The edge of a β-strand is an awkward surface to bind: its backbone offers hydrogen bonds, but water competes for them, and polar side chains leave little greasy surface to bury. This site on bacterial alkaline phosphatase poses that problem to a 93-residue minibinder.

Target sequence: MDVFNAGLGKDSILINASNISALEQTGAGNRARVDGGGGIDTLVLEGADLTLDLTKISDRRIQDIEVIDITGSGDNTLKLNLDDLLHTSTSTNILKVLGDSGDKVNAAGFSDSTIDKTVNGITYNIYTHSDANTHAGVELWVQQEIVML

Starting binder: QITRSAIASNGDSIDMVARPRREGDRRPIRVNAVLTSKKGTRNQEFIDDNYDNATLELIRTLLKRAVRKFIKSEEARRLFNGVIDSFIDALLQ

Computed backbone of the complex, before any changes:
Amino acid sequence: MDVFNAGLGKDSILINASNISALEQTGAGNRARVDGGGGIDTLVLEGADLTLDLTKISDRRIQDIEVIDITGSGDNTLKLNLDDLLHTSTSTNILKVLGDSGDKVNAAGFSDSTIDKTVNGITYNIYTHSDANTHAGVELWVQQEIVML
Amino acid sequence: QITRSAIASNGDSIDMVARPRREGDRRPIRVNAVLTSKKGTRNQEFIDDNYDNATLELIRTLLKRAVRKFIKSEEARRLFNGVIDSFIDALLQ
């Protein structure tokens, strides 16, 4: 059973390939989930050449996560759309993605805002979404080394 | 606040602003820079909880990296790197 709950404060939740597989499974007995809880929480990929495809994971299985770190080892990929962002980072509507050279993000409908922000030494390219008219402040912050697909 | 600006002969420009360092001020550092070329503008914002010399030196490096990435004229790059040095040196005082 792959149920992850972070405590109070700033926490990291580590998931590997088998955890991702469990999160993708459907059906009544499947209880796999990740809940960051309060504070600023990071979901960390542990492994090489993994794809975390949020479009394959039921809404509500990953909640209260403000940062996704796809650095891992090897080249990892995050895939998401607007709904995935909104369900993952419900408190702020901002999702930050950390990674390194070779990592990729596939974010359908997100466009380069031409604003770069460096916060505490980390540089992000800021992406926005045209269909977010009913949701104020939707931003995807992608670490500059990551390739946007 | 401390500002520095330059316009190169080809029309490219850089504009930078930050508040001066002051004893007792615990607010995060915030530096804004706008780079303008024929391709448009690119905005750079730096925020750090630590207003110290090491952070200002990192921002110097990152500003020069942004100039090299978005400004293609070597004359403009040289001019802007000098203006960045002046800007950061003023904040280090």

All structures and binding changes here come from computation, with nothing measured in the lab.

Binder strand 4, including residues 42 to 48, pairs with the target backbone from T114 to N120. Below, target residues are marked as such, and all others belong to the binder. Each variant is made from, and compared with, the best design so far.

## Variant 1: R42Q

What happens to binding with R42Q, in strand 4?

Result: Predicted binding gets much weaker. R42 forms salt bridges with target D112 and D116 and rests against target T114, whereas the glutamine variant cannot be placed reliably. These acidic neighbours probably call for a positive charge.

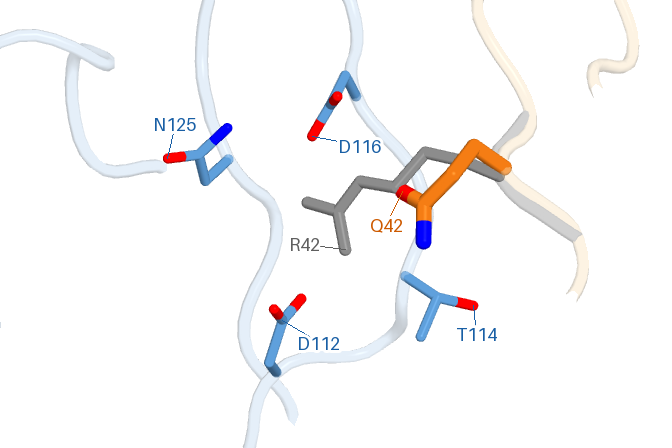
R42Q laid onto the earlier pose, with the old side chain gray, the new one orange, and target D112, T114 and D116 blue. Only one of the repeated predictions is pictured each time, with dashes for its possible hydrogen bonds; a bond that most other predictions lack is treated as absent in the text.

## Variant 2: F46L and I47E

Is binding preserved, improved or reduced following the strand substitutions F46L and I47E?

Result: Improved, by prediction, and both are carried forward. Leucine lies against target T118 as phenylalanine did, and position 47 keeps its backbone hydrogen bonds to target T118 and N120. Nearby, E45 trades its salt bridge with target K117 for packing against target I115 and K117. This comparison cannot credit either substitution alone.

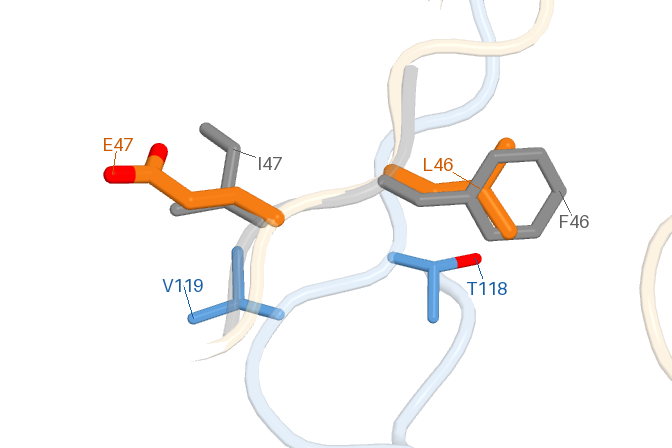
F46L and I47E beside target T118 and V119.

## Variant 3: D48Q and K69H

Would D48Q in strand 4 and K69H in helix 1 be worth keeping?

Result: No, predicted binding declines sharply. D48 sits against target N120 and K69 only grazes target Q144; with both replaced, no dependable binding arrangement emerges. Either lost charge could matter.

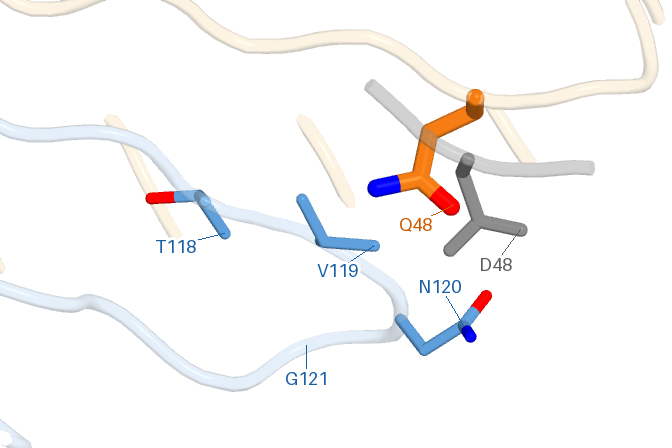
D48Q near target V119, N120 and G121.

## Variant 4: L62Q

How does binding respond to L62Q, in helix 1?

Result: It is predicted to improve, and Q62 is kept. Leucine only brushes target T118 and T123, while glutamine hydrogen-bonds to target T123 and Q144 and packs against the former. R65 also gains contact with target Q144 and a salt bridge to target E145. An amide, able to donate and accept hydrogen bonds, seems well suited to this polar patch.

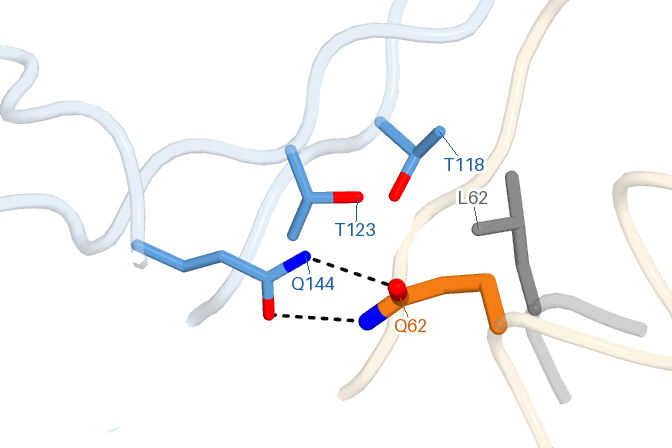
L62Q with target T118, T123 and Q144.

## Variant 5: Q44E and E45P

Do Q44E and E45P, in mid-strand, preserve, improve or reduce binding?

Result: They greatly reduce modelled binding. Beforehand, Q44 hydrogen-bonds to target D116, and the E45 backbone pairs with target D116 and T118; afterwards, the binder's position is uncertain. Proline lacks the backbone NH used in pairing, and E44 may repel target D116, but these effects are not separated.

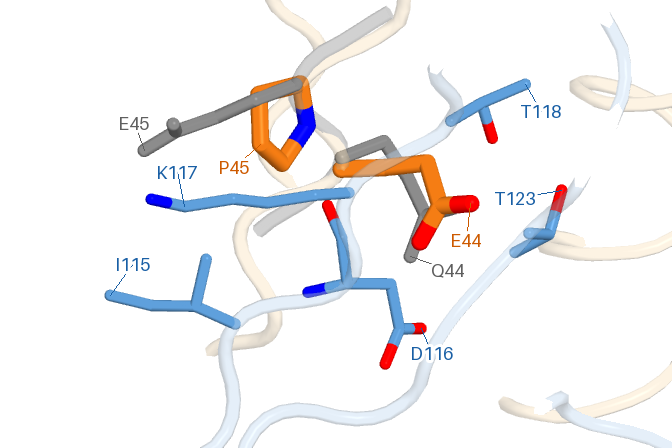
Q44E and E45P laid onto the earlier pose, along target I115 to T118.

## Variant 6: E47I

If E47I were adopted, would it help binding?

Result: Not especially; predicted binding barely changes, so E47 stays. Both residues make backbone hydrogen bonds to target T118 and N120, which may explain the tolerance here. E45 loses its packing against target I115 and K117 at little apparent cost.

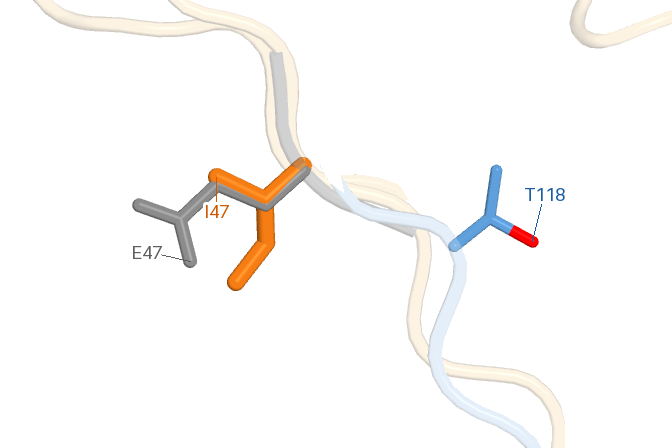
E47I beside target T118.

## Variant 7: E47I and Q62L

What happens if we combine E47I with Q62L?

Result: Computed binding gets far weaker. The backbone pairing at 47 and the hydrogen bonds of Q62 give way to a complex that cannot be modelled with confidence. This sequence differs from variant 2 only at 47, suggesting that glutamate there matters more when Q62 is absent.

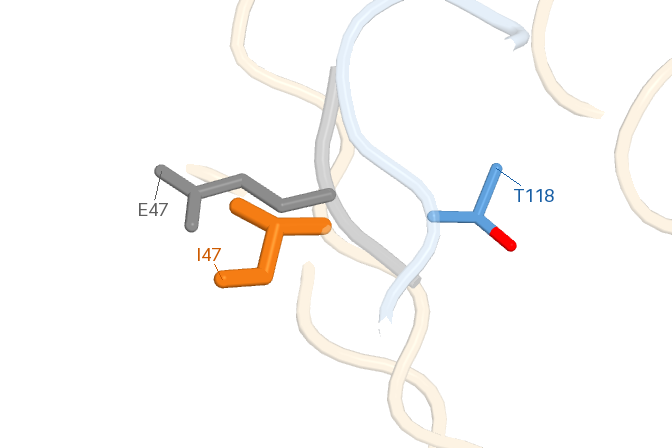
The E47I substitution of this pair, with target T118.

## Variant 8: R42L and L46E

Is binding preserved, improved or reduced after R42L and L46E?

Result: Predicted binding is severely reduced, with no trustworthy placement. Leucine cannot reproduce R42's salt bridges to target D112 and D116, and glutamate puts a charge where L46 meets target T118. Either could be responsible.

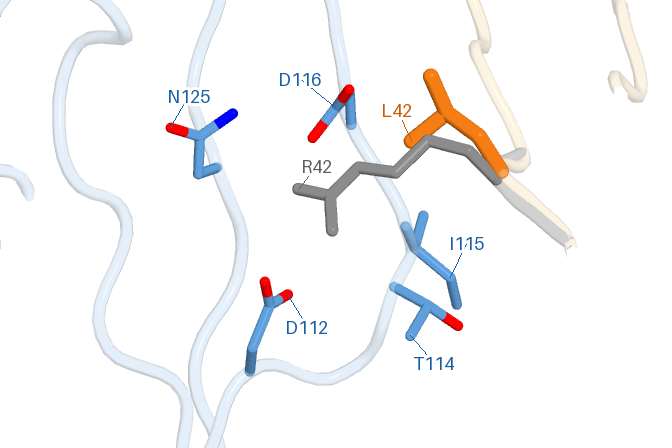
R42L laid onto the earlier pose, near target D112, T114 and D116.

## Variant 9: N43Y

Would the strand substitution N43Y be worth adopting?

Result: No, expected binding falls steeply. N43 pairs through its backbone with target T114 and D116 and leans on target I115, but the tyrosine variant finds no convincing fit. A bulky, rigid ring may be hard to accommodate there.

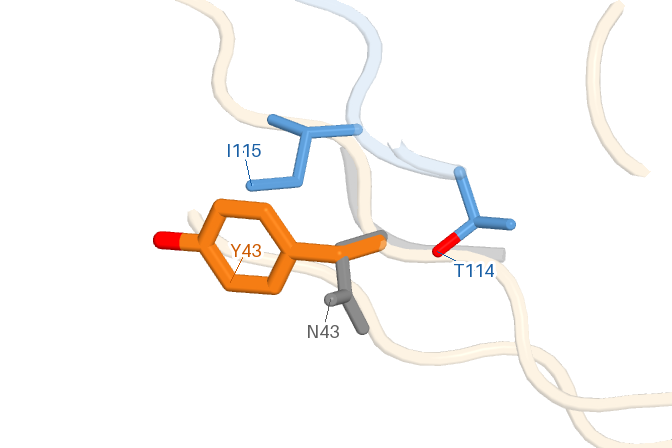
N43Y laid onto the earlier pose, beside target T114 and I115.

## Variant 10: E45M and Q62R

What becomes of binding with E45M and Q62R?

Result: It is predicted to weaken greatly, and the docking becomes unreliable. Methionine removes the negative charge beside target K117, while arginine may be too long to copy Q62's hydrogen bonds to target T123 and Q144. Their separate contributions are unknown.

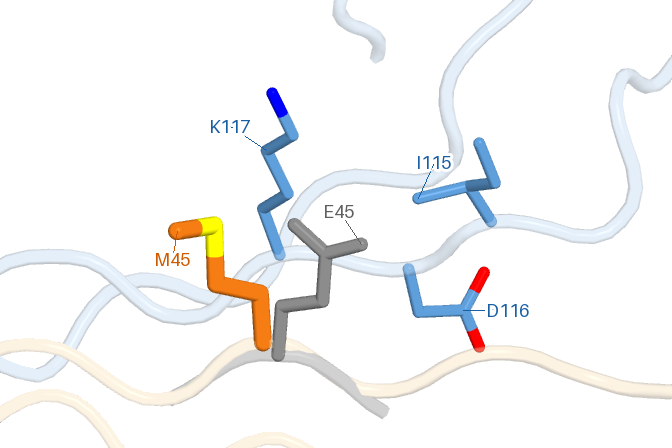
E45M with target I115, D116 and K117.

## Variant 11: D48L and Q62Y

Does binding hold, rise or fall following D48L and Q62Y?

Result: It falls a long way in the prediction. L48 loses aspartate's contact with target N120, and the hydrogen bonds from E47 and loop residue D49 to that residue disappear. Y62 rests on target T118 instead of bonding to target T123 and Q144. Both regions suffer, so neither substitution takes sole blame.

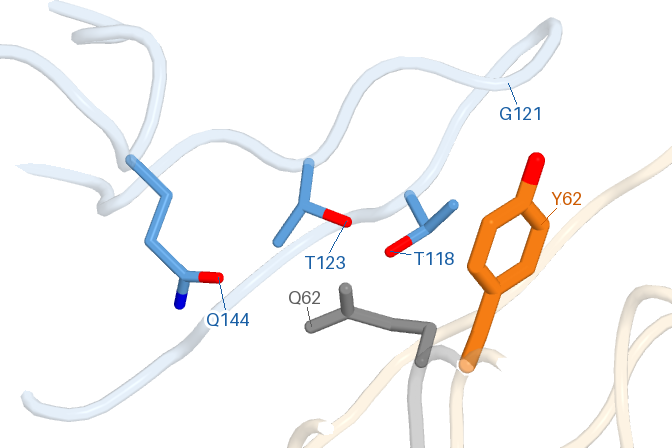
Q62Y among target T118, T123 and Q144.

## Variant 12: N43R

Is N43R worth keeping for binding purposes?

Result: Yes, predicted binding improves, and R43 joins the best design so far. Like asparagine, arginine pairs with the backbone of target T114 and D116 and touches target I115, so the contacts do not explain the gain. Its flexible chain might fit where tyrosine's ring does not.

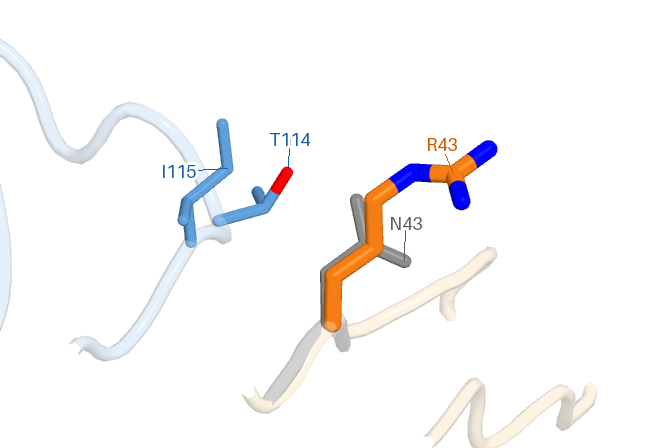
N43R beside target T114 and I115.

## Variant 13: A54R and Q62L

What happens to binding if helix 1 takes A54R and Q62L?

Result: Modelled binding gets weaker. Neither alanine nor arginine at 54 engages the target consistently. L62 gives up the hydrogen bonds to target T123 and Q144, making it the likelier cause.

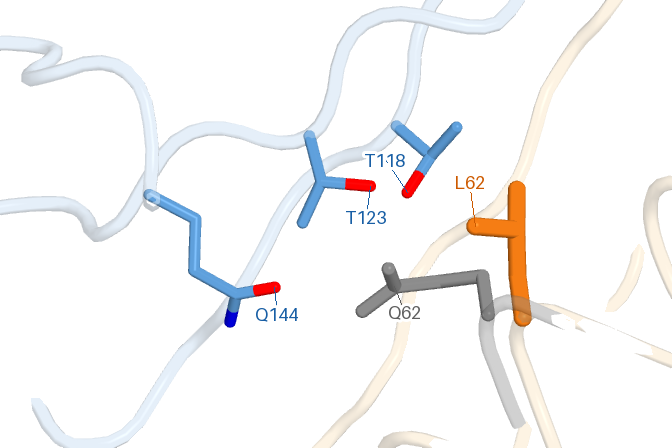
The Q62L substitution of this pair, with target T118, T123 and Q144.

## Variant 14: Q62L

Is binding preserved, improved or reduced by Q62L alone?

Result: Reduced, according to the prediction. Glutamine's hydrogen bonds are again replaced by glancing contact with target T118 and T123. The loss therefore occurs without A54R, and mirrors the gain in variant 4.

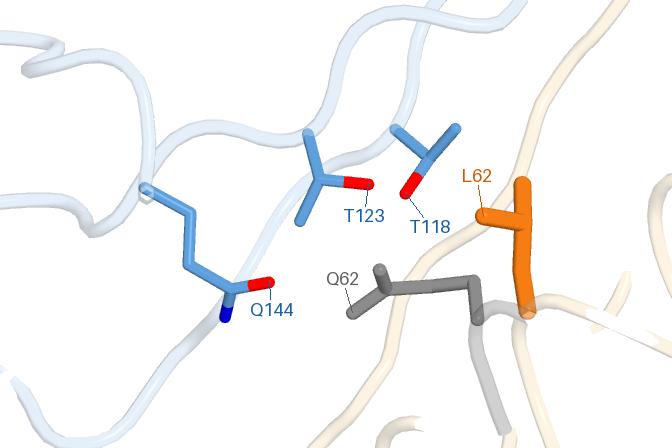
Q62L with target T118, T123 and Q144.

## Variant 15: R42N

If R42N were adopted, would it earn its place?

Result: No, computed binding declines heavily. The salt bridges vanish, asparagine only skims target T114 and D116, and the binder shifts. As with glutamine, a neutral amide appears to lack the necessary charge and reach.

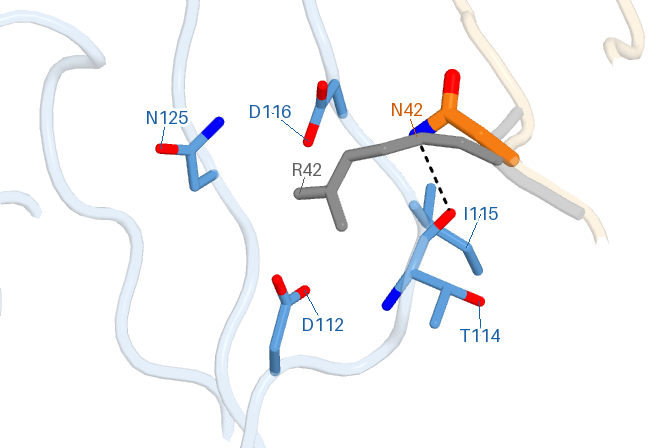
R42N near target D112, T114 and D116.

## Variant 16: L46T

How does binding change with L46T?

Result: It is predicted to become much weaker. Threonine still lies against target T118, so the contacts alone give no explanation. Leucine and phenylalanine may cover that residue better with their larger nonpolar surfaces.

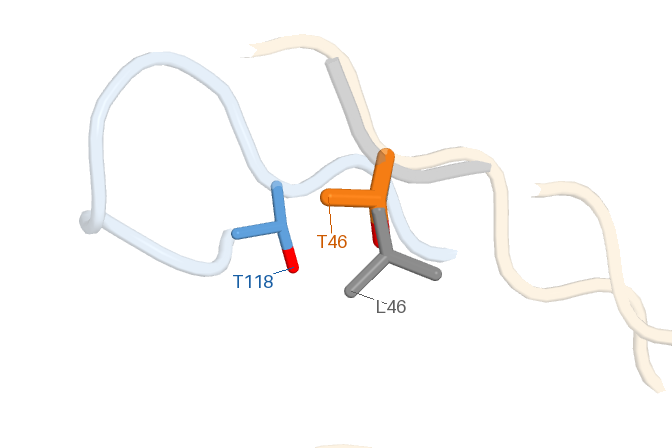
L46T beside target T118.

## Variant 17: L46D

Does L46D preserve, improve or reduce binding?

Result: It reduces predicted binding drastically. Leucine's contact with target T118 gives way to an unresolved interface. Aspartate is costly to bury and a poor strand former, and its result fits a preference for hydrophobic residues here.

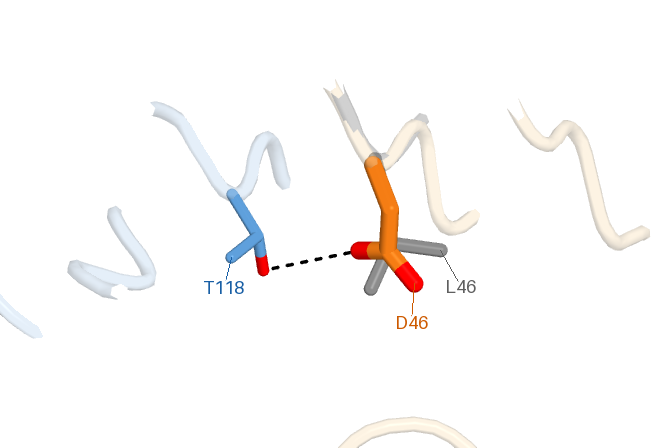
L46D beside target T118.

## What the target wants

The best design overall is variant 12, carrying N43R, F46L, I47E and L62Q. Its interface is confidently modelled, and its predicted binding is far better than that of the starting binder.

Final binder: QITRSAIASNGDSIDMVARPRREGDRRPIRVNAVLTSKKGTRRQELEDDNYDNATLELIRTQLKRAVRKFIKSEEARRLFNGVIDSFIDALLQ

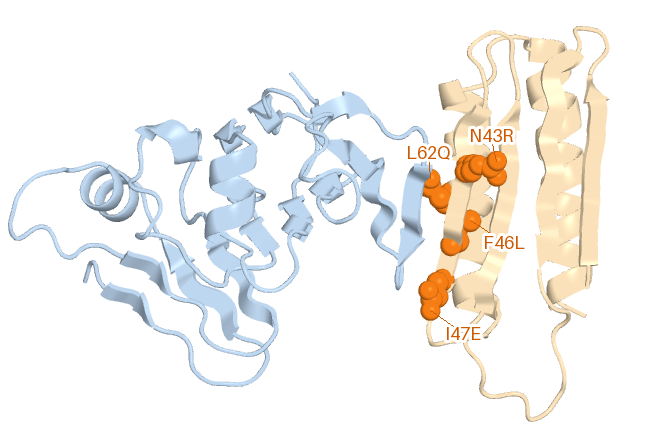
The final complex, with the target pale blue, the binder pale orange, and side chains that differ from the start as orange spheres.

The predictions favor a binder strand whose backbone at 43, 45 and 47 pairs with target T114, D116, T118 and N120. Along it, they favor arginine at 42 to reach target D112 and D116, arginine at 43 beside target I115, and a hydrophobic residue such as leucine at 46 over target T118. From the helix, they favor glutamine at 62 for target T123 and Q144, accompanied by R65 bridging to target E145. Position 47 accepts glutamate or isoleucine while Q62 is present.

They disfavor neutral replacements at 42, tyrosine at 43, small polar or acidic residues at 46, and leucine at 62. Q44, E45 and D48 are safest retained, and arginine or tyrosine at 62 safest avoided, although that evidence comes only from paired substitutions.